Designing a nanobody against a YbgC/FadM family thioesterase

The target was a YbgC/FadM family acyl-CoA thioesterase from Pseudomonadota, with this sequence: MPIRVYYEDTDLSGVVYHANYLRFMERARTEFFRLAGVTKMADLESEEPTAWAIREVRASYLKPARVDDTLTVKTTLVAISGARIEAVQKIYAGDNLLMEGWIQACIITLKGQPRRLPQSLRDLLTPFLVETDT

The starting binder was a nanobody of 116 residues: QVQLQESGGGLVQPGGSLRLSCAASGDISSLDAMGWYRQSPGKQRELVATISSNNFILHVYSVKGRFTISRENAKNAWYLQMNSLKPEDTGVYYCHARDKSGGESWGQGTQVTVSS

A model of the two together, with the target as the first chain:
């Protein structure tokens, strides 16, 4: 997913503030789901409203990004379980790896209780899952 | 709603290549997503590749590195270049479009057969 770095993404050092890489990753995950056919990022109109939540993020900040850089966020779906998805997300400027992250996401109720991933959602995402050794 | 028409299907040997084309009846710059699905005999229709209006591209893992989706707004068209074709790629290929309100359009399908 392409992202242009704007002035608002930088801090006084002139580089992207580290937390904004997590926002770039979130935009990329949202677009991934939308293109995969997931039409709602939250189910707020059902009898039991739910939304996506990030349970864990691991990030390595390798090289800085600057204003007017065009970044590419690459999202790889590496695991789907009954309750969680896991993705590796890498951010590039051209061929240069700037940031590498791993995320674990789940579905929660609005009161924070975990829920299983619906089968329809798992069916939409499974075609993008990297093949594990059998 | 746009009307969609596929072309470029056919019979090809394993390892061969095909290029599918989808022609749209209207301006594709207003579409949210443009894509390709396929349906093998006895199976559900499944996503193959999709491209967004801002050129975000997804390929399903089974075709990654072999298939390439692209679009050409000036021609109101998008394409699927299929290389290194395998017998399991055999099926009916449908072009698909989604507008920003979530409305969907489908082509009638083109047969792709990969056999020796």
């Amino acid at each position: 997913m392409p992202i242009r770095v704007y002035y608002e993404d930088t801090d006084l050092s002139g580089v992207v503030y580290h937390a904004n890489y997590l926002r770039f990753m979130e935009r990329a995950r949202t677009e991934f789901f939308r293109l995969a056919g997931v039409t709602k990022m939250a189910d707020l109109e059902s009898e039991e409203p739910t939304a996506w939540a990030i349970r864990e993020v691991r990030a390595s900040y390798l090289k800085p990004a600057r204003v007017d850089d065009t970044l590419t966020v690459k999202t790889t779906l590496v695991a789907i379980s009954g309750a969680r998805i896991e993705a590796v997300q890498k951010i590039y400027a051209g061929d240069n790896l700037l940031m590498e992250g791993w995320i674990q996401a789940c579905i929660i109720t609005l009161k924070g209780q975990p829920r299983r991933l619906p089968q329809s959602l798992r069916d939409l995402l499974t075609p993008f899952l990297v093949e594990t050794d059998t | 709603q746009v009307q969609l028409q596929e072309s470029g299907g056919g019979l090809v040997q394993p390892g061969g290549s095909l290029r599918l084309s989808c022609a749209a009846s209207g301006d594709i710059s207003s579409l949210d997503a443009m894509g390709w699905y396929r349906q093998s005999p006895g199976k559900q229709r499944e996503l193959v590749a999709t491209i967004s209006s801002n050129n975000f591209i997804l390929h399903v893992y089974s075709v990654k590195g072999r298939f390439t989706i692209s679009r050409e707004n000036a021609k109101n068209a998008w394409y699927l270049q299929m290389n290194s074709l395998k017998p399991e790629d055999t099926g009916v290929y449908y072009c698909h479009a989604r507008d920003k309100s979530g409305g969907e359009s489908w082509g009638q399908g083109t047969q792709v057969t990969v056999s020796s």

Numbering runs sequentially along each chain, with no antibody scheme. The site on the target comprised a helix bearing Glu31, Phe32, Arg34 and Leu35, a strand holding Met1 and Pro2, and a stretch running from helical Pro127 and Phe128 into a loop at Leu129 to Glu131.

The nanobody's CDR2 covered the helix, with Thr50, Ser52, Phe56 and Leu58 gathered around target Leu35. Asp32 in CDR1 formed a salt bridge with target Arg34, whose backbone accepted a hydrogen bond from Arg98 in CDR3. Framework residues Leu47, Val60 and Tyr61 met the stretch from Pro127 onward.

All structures and binding changes here came from a computer model judging predicted interfaces, and none was measured. Each variant was made from, and compared with, the best design up to that point, called the working design. Swaps always refer to nanobody residues.

The first variant, Phe56Lys in CDR2, was a far poorer predicted binder. The phenylalanine had rested against target Met1, Glu31, Phe32 and Leu35, whereas with lysine the nanobody could not be placed reliably. A flexible, charged chain was probably a poor substitute for a ring on this largely nonpolar patch, even with Glu31 nearby.

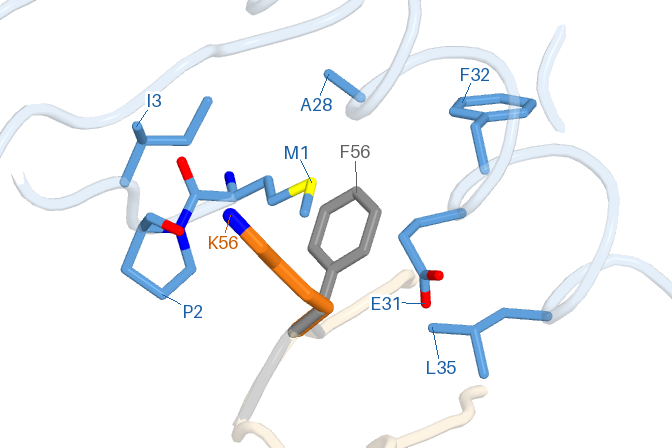
Phe56Lys, overlaid on the earlier pose near target Met1, Glu31, Phe32 and Leu35, with the old side chain gray, the new one orange and target residues blue. Each close-up shows one of several predicted models, with close polar atoms joined by dashes; the description keeps to bonds found in a majority of the models.

Ser52Ala, also in CDR2, was predicted to be harmless, though no improvement. Alanine touched target Leu35 just as serine had, which suggested that the hydroxyl contributed little. The working design kept serine.

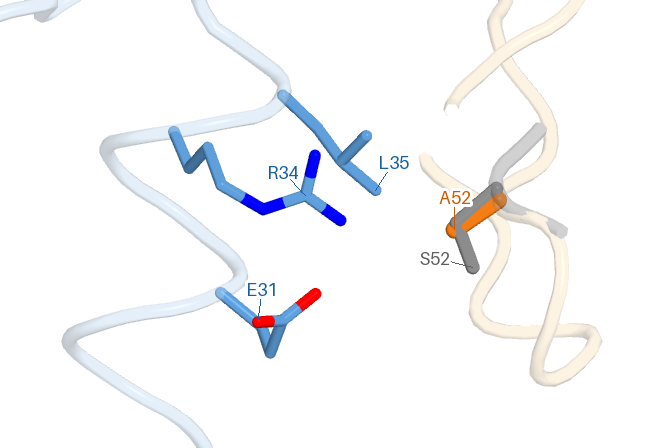
Ser52Ala beside target Glu31, Arg34 and Leu35.

Phe56Tyr was predicted to boost binding and entered the working design. Tyrosine lay against the same target residues as phenylalanine: Met1, Glu31, Phe32 and Leu35. The swap preserved the aromatic face and added a hydroxyl, but no new hydrogen bond appeared, so the contacts left the gain unexplained.

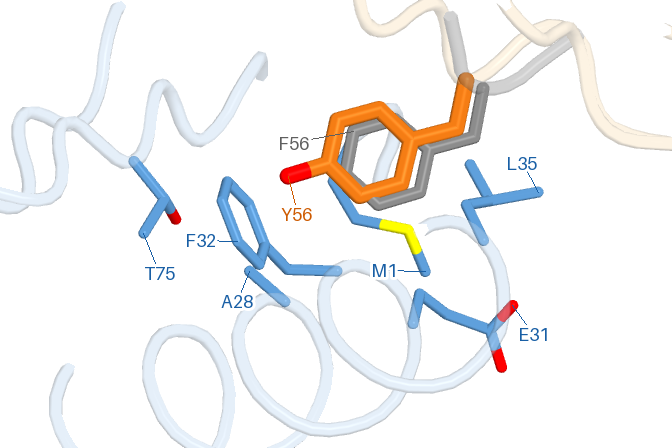
Phe56Tyr among target Met1, Glu31, Phe32 and Leu35.

With Asn54Tyr in CDR2, predicted binding was essentially unchanged. Asparagine had only grazed target Met1 and Pro2. Tyrosine settled against both, reached Glu31, and formed hydrogen bonds with Glu31 and Arg34. A richer set of contacts thus brought no clear benefit, and the swap was set aside.

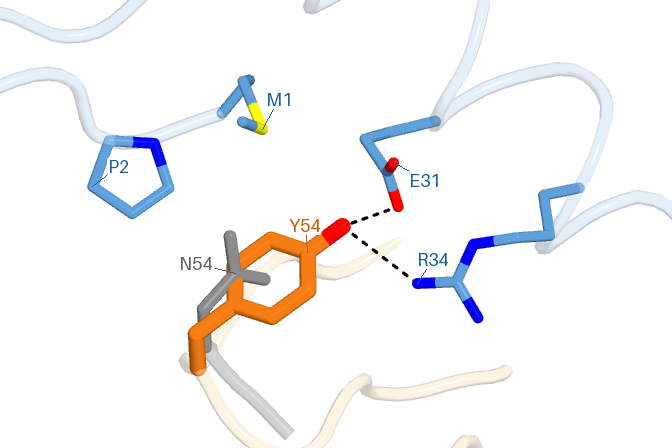
Asn54Tyr with target Met1, Pro2, Glu31 and Arg34.

Ser52Tyr was predicted to diminish binding severely. Serine had sat directly against target Leu35, and the tyrosine variant yielded no trustworthy complex. Since alanine had been tolerated, the likely problem was size: a large ring may have had no room between CDR2 and the helix.

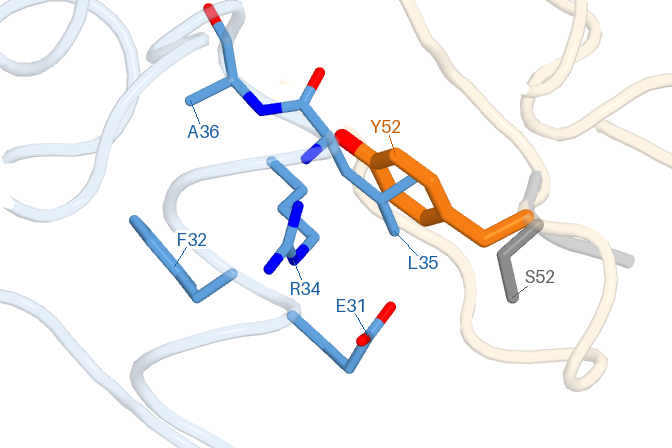
Ser52Tyr, overlaid on the earlier pose near target Glu31, Arg34 and Leu35.

The next variant combined Ser52Thr with Tyr56Asp, and predicted binding was far weaker. Its position on the target was too uncertain to read contacts from. Aspartate removed the ring and would have brought a negative charge toward target Glu31, while branched threonine might have crowded Leu35. The harm could not be assigned to either swap alone.

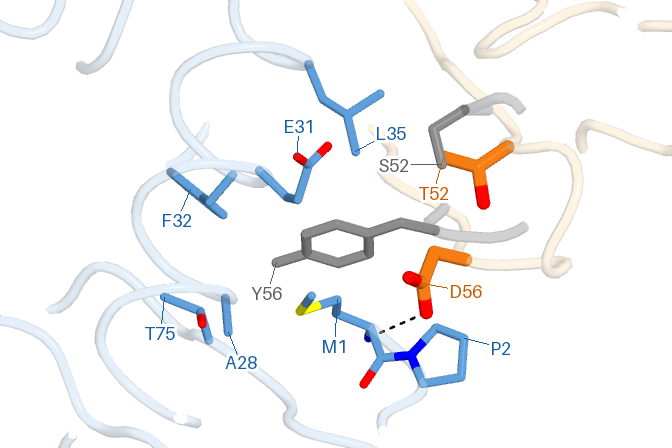
Tyr56Asp and Ser52Thr near target Met1, Glu31, Phe32 and Leu35.

Asn54Glu made no real difference to predicted binding. Asparagine had brushed target Met1 and Pro2, and glutamate brushed only Pro2. Position 54 seemed to lie at the rim of the interface, where a charge could stay in solvent. The working design retained asparagine.

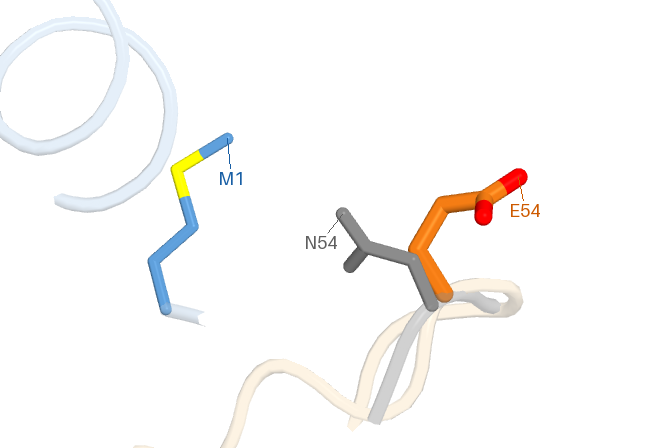
Asn54Glu near target Met1.

Thr50Ile in CDR2 gave a better predicted binder and was carried forward. Both side chains touched target Leu35, and both branch at the beta carbon, but isoleucine replaces the hydroxyl with a hydrocarbon arm that plausibly suited the leucine better. Elsewhere, nanobody Arg98 gained a hydrogen bond to the backbone of Leu35, which may also have contributed.

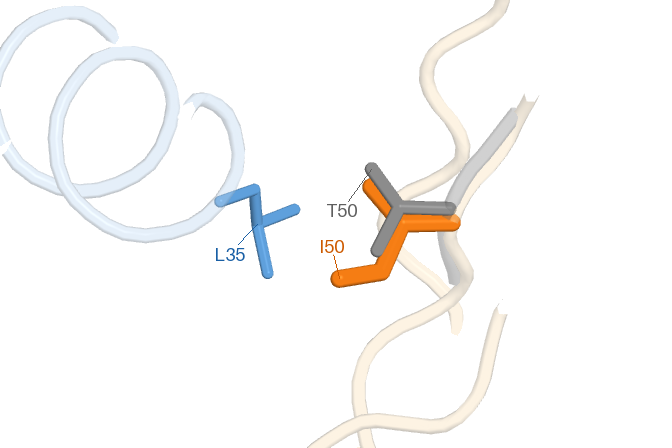
Thr50Ile against target Leu35.

Asp32Tyr in CDR1, together with Leu58His in CDR2, was predicted to be very harmful. Aspartate had paired with target Arg34, and leucine had nestled among target Phe32, Leu35 and Phe128. The variant had no dependable binding geometry. It gave up a salt bridge and put a polar ring in a hydrophobic cluster, and either change could have been responsible.

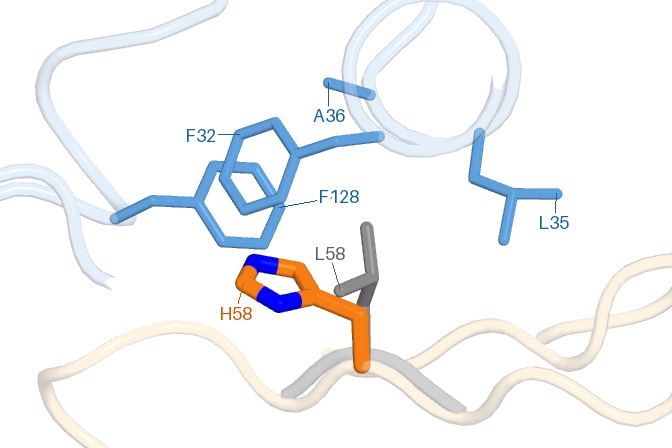
Leu58His, overlaid on the earlier pose near target Phe32, Leu35, Ala36 and Phe128.

Ala33Tyr in CDR1 produced a poorer predicted binder. Alanine had made only glancing contact with target Leu35. Tyrosine pressed against that leucine and hydrogen bonded to target Glu31, but nanobody Ser52 lost its own contact with Leu35. The ring appeared to gain its place at a neighbor's expense.

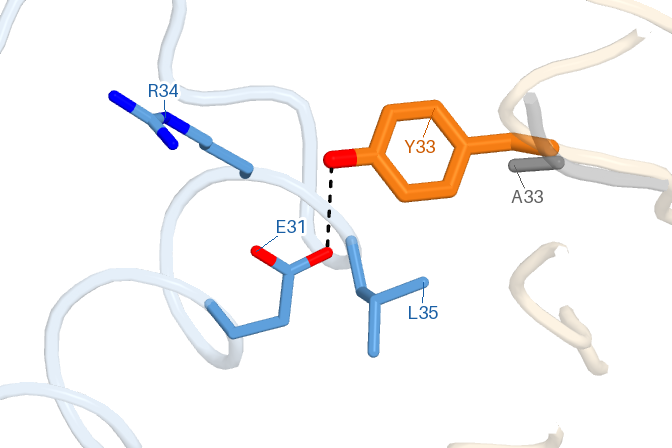
Ala33Tyr beside target Glu31, Arg34 and Leu35.

When Asn54Asp was paired with Arg98Ser in CDR3, predicted binding was weaker. Aspartate at 54 merely skimmed target Pro2, much as glutamate had. Arginine at 98 had hydrogen bonded to the backbone of target Arg34 and Leu35, while the much shorter serine made no lasting contact. Losing those bonds was the likelier cause, although neither swap was tested alone.

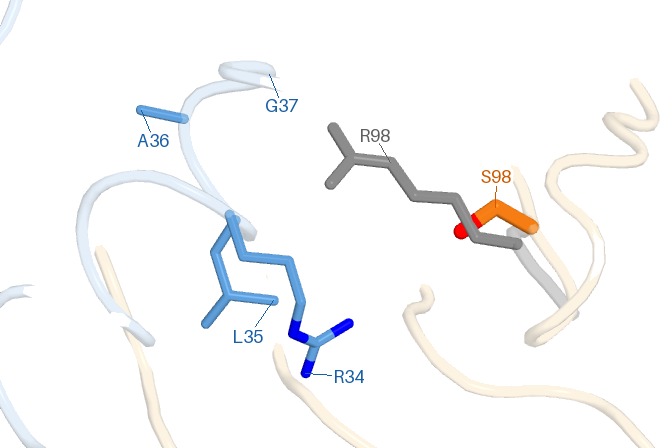
Arg98Ser near target Arg34, Leu35, Ala36 and Gly37.

A variant carrying Asn54Pro and Tyr56His was a much poorer predicted binder. Proline, like the asparagine before it, had little contact with the target, only grazing Pro2. Histidine still met target Met1, Glu31 and Leu35, but no longer reached Phe32 as tyrosine had.

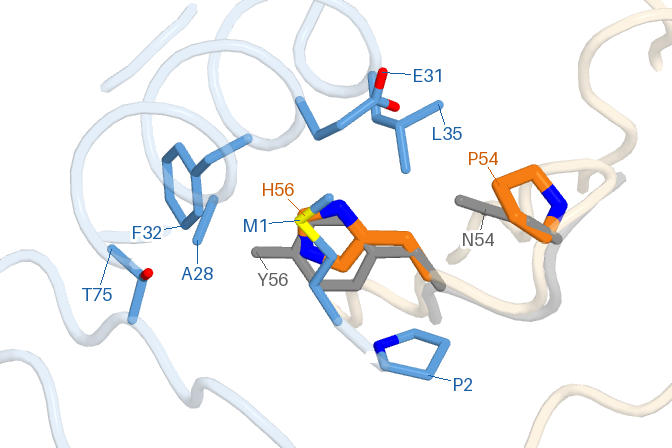
Tyr56His and Asn54Pro near target Met1, Pro2, Glu31, Phe32 and Leu35.

Tyr56His alone was predicted to diminish binding, though less than the pair. Contact with target Phe32 again disappeared, suggesting that the smaller, more polar ring covered the patch incompletely. The comparison also implied that proline had added harm in the previous variant, perhaps by constraining the CDR2 backbone.

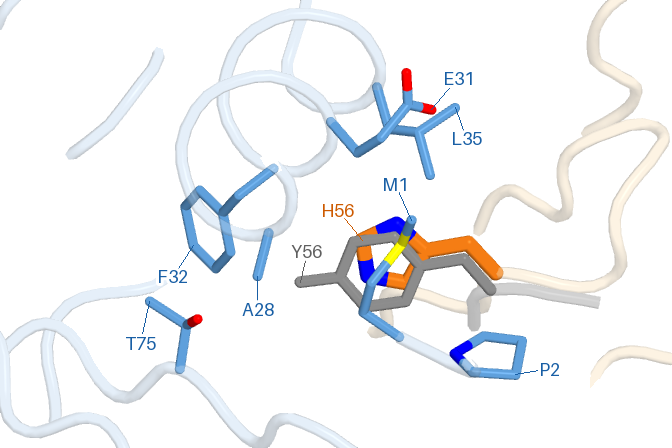
Tyr56His among target Met1, Glu31, Phe32 and Leu35.

Asn54Tyr returned alongside Lys100Tyr in CDR3, and the pair was predicted to be helpful. Both swaps joined the working design. Tyr54 replaced asparagine's faint contacts by lying against target Met1, Pro2 and Glu31 and hydrogen bonding to Glu31. Position 100 had no consistent contact with the target before or after. Because Asn54Tyr alone had been neutral before Ile50 was present, and Lys100Tyr was never tried alone, neither could be given the credit.

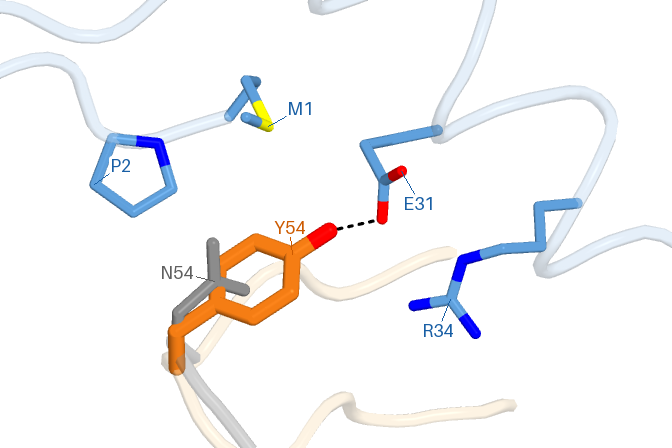
Asn54Tyr with target Met1, Pro2, Glu31 and Arg34.

Predicted binding was far weaker with Tyr56Lys. Tyrosine had spanned target Met1, Glu31, Phe32 and Leu35, but lysine retained only Leu35 and formed no salt bridge with Glu31. As in the first variant, the patch seemed to need a broad ring rather than a positive charge.

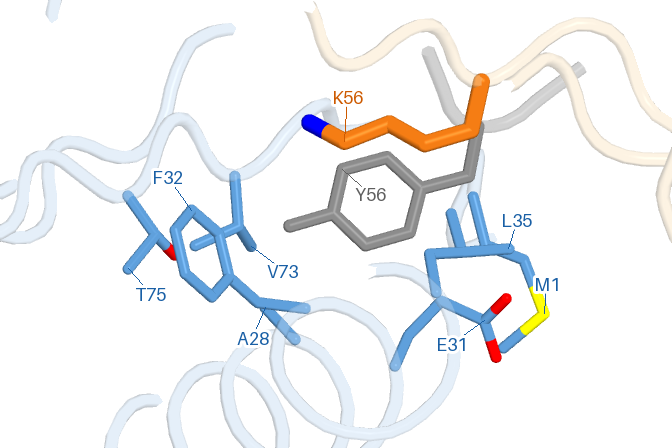
Tyr56Lys near target Met1, Glu31, Phe32 and Leu35.

Ala33Tyr, tried in the updated working design, left predicted binding about level and was not adopted. Tyrosine again made fuller contact with target Leu35 than alanine had, but this time nanobody Arg98 lost its hydrogen bonds to the backbone of Arg34 and Leu35. The gain and loss may have cancelled. In both backgrounds, a ring at 33 came with the loss of existing contacts and no net improvement.

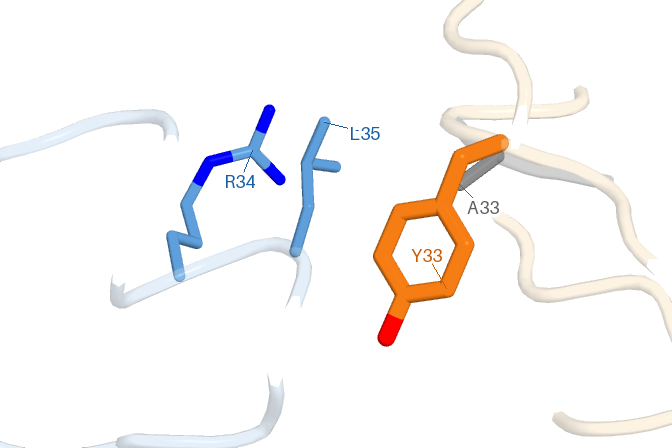
Ala33Tyr beside target Arg34 and Leu35.

The best design overall carried Thr50Ile, Asn54Tyr, Phe56Tyr and Lys100Tyr. It was a far better predicted binder than the starting nanobody, and its interface was modelled with confidence. Its sequence was: QVQLQESGGGLVQPGGSLRLSCAASGDISSLDAMGWYRQSPGKQRELVAIISSYNYILHVYSVKGRFTISRENAKNAWYLQMNSLKPEDTGVYYCHARDYSGGESWGQGTQVTVSS

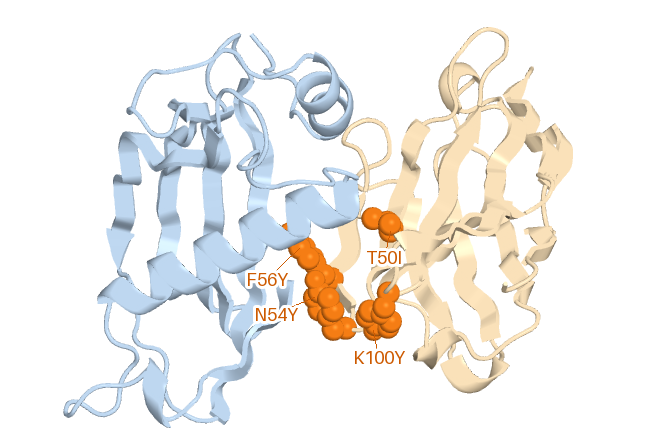
The final complex, with the target pale blue, the nanobody pale orange and the side chains that differ from the start as orange spheres.

For this target, the predictions favored a close, largely nonpolar fit around its Leu35 and Phe32. Nanobody position 56 needed a large aromatic ring, with tyrosine ahead of phenylalanine and well suited to a patch where histidine and lysine fell short. Position 50 preferred isoleucine to threonine, and position 52 did best with a small residue such as serine or alanine. Position 54 was more permissive, and tyrosine there was favored in combination with Tyr100.

Around that core, the favored designs kept Leu58 against target Phe32, Leu35 and Phe128, Asp32 paired with target Arg34, and Arg98 bonded to the target backbone, although these were changed only in double swaps. Framework Leu47, Val60 and Tyr61 covered the target from Pro127 to Glu131, including a backbone hydrogen bond between Tyr61 and Pro127, and were never varied. The predictions argued against charged or smaller polar side chains at 56, bulk at 52, proline at 54 (tested only alongside His56), and a large ring at 33 that disturbed contacts already in place.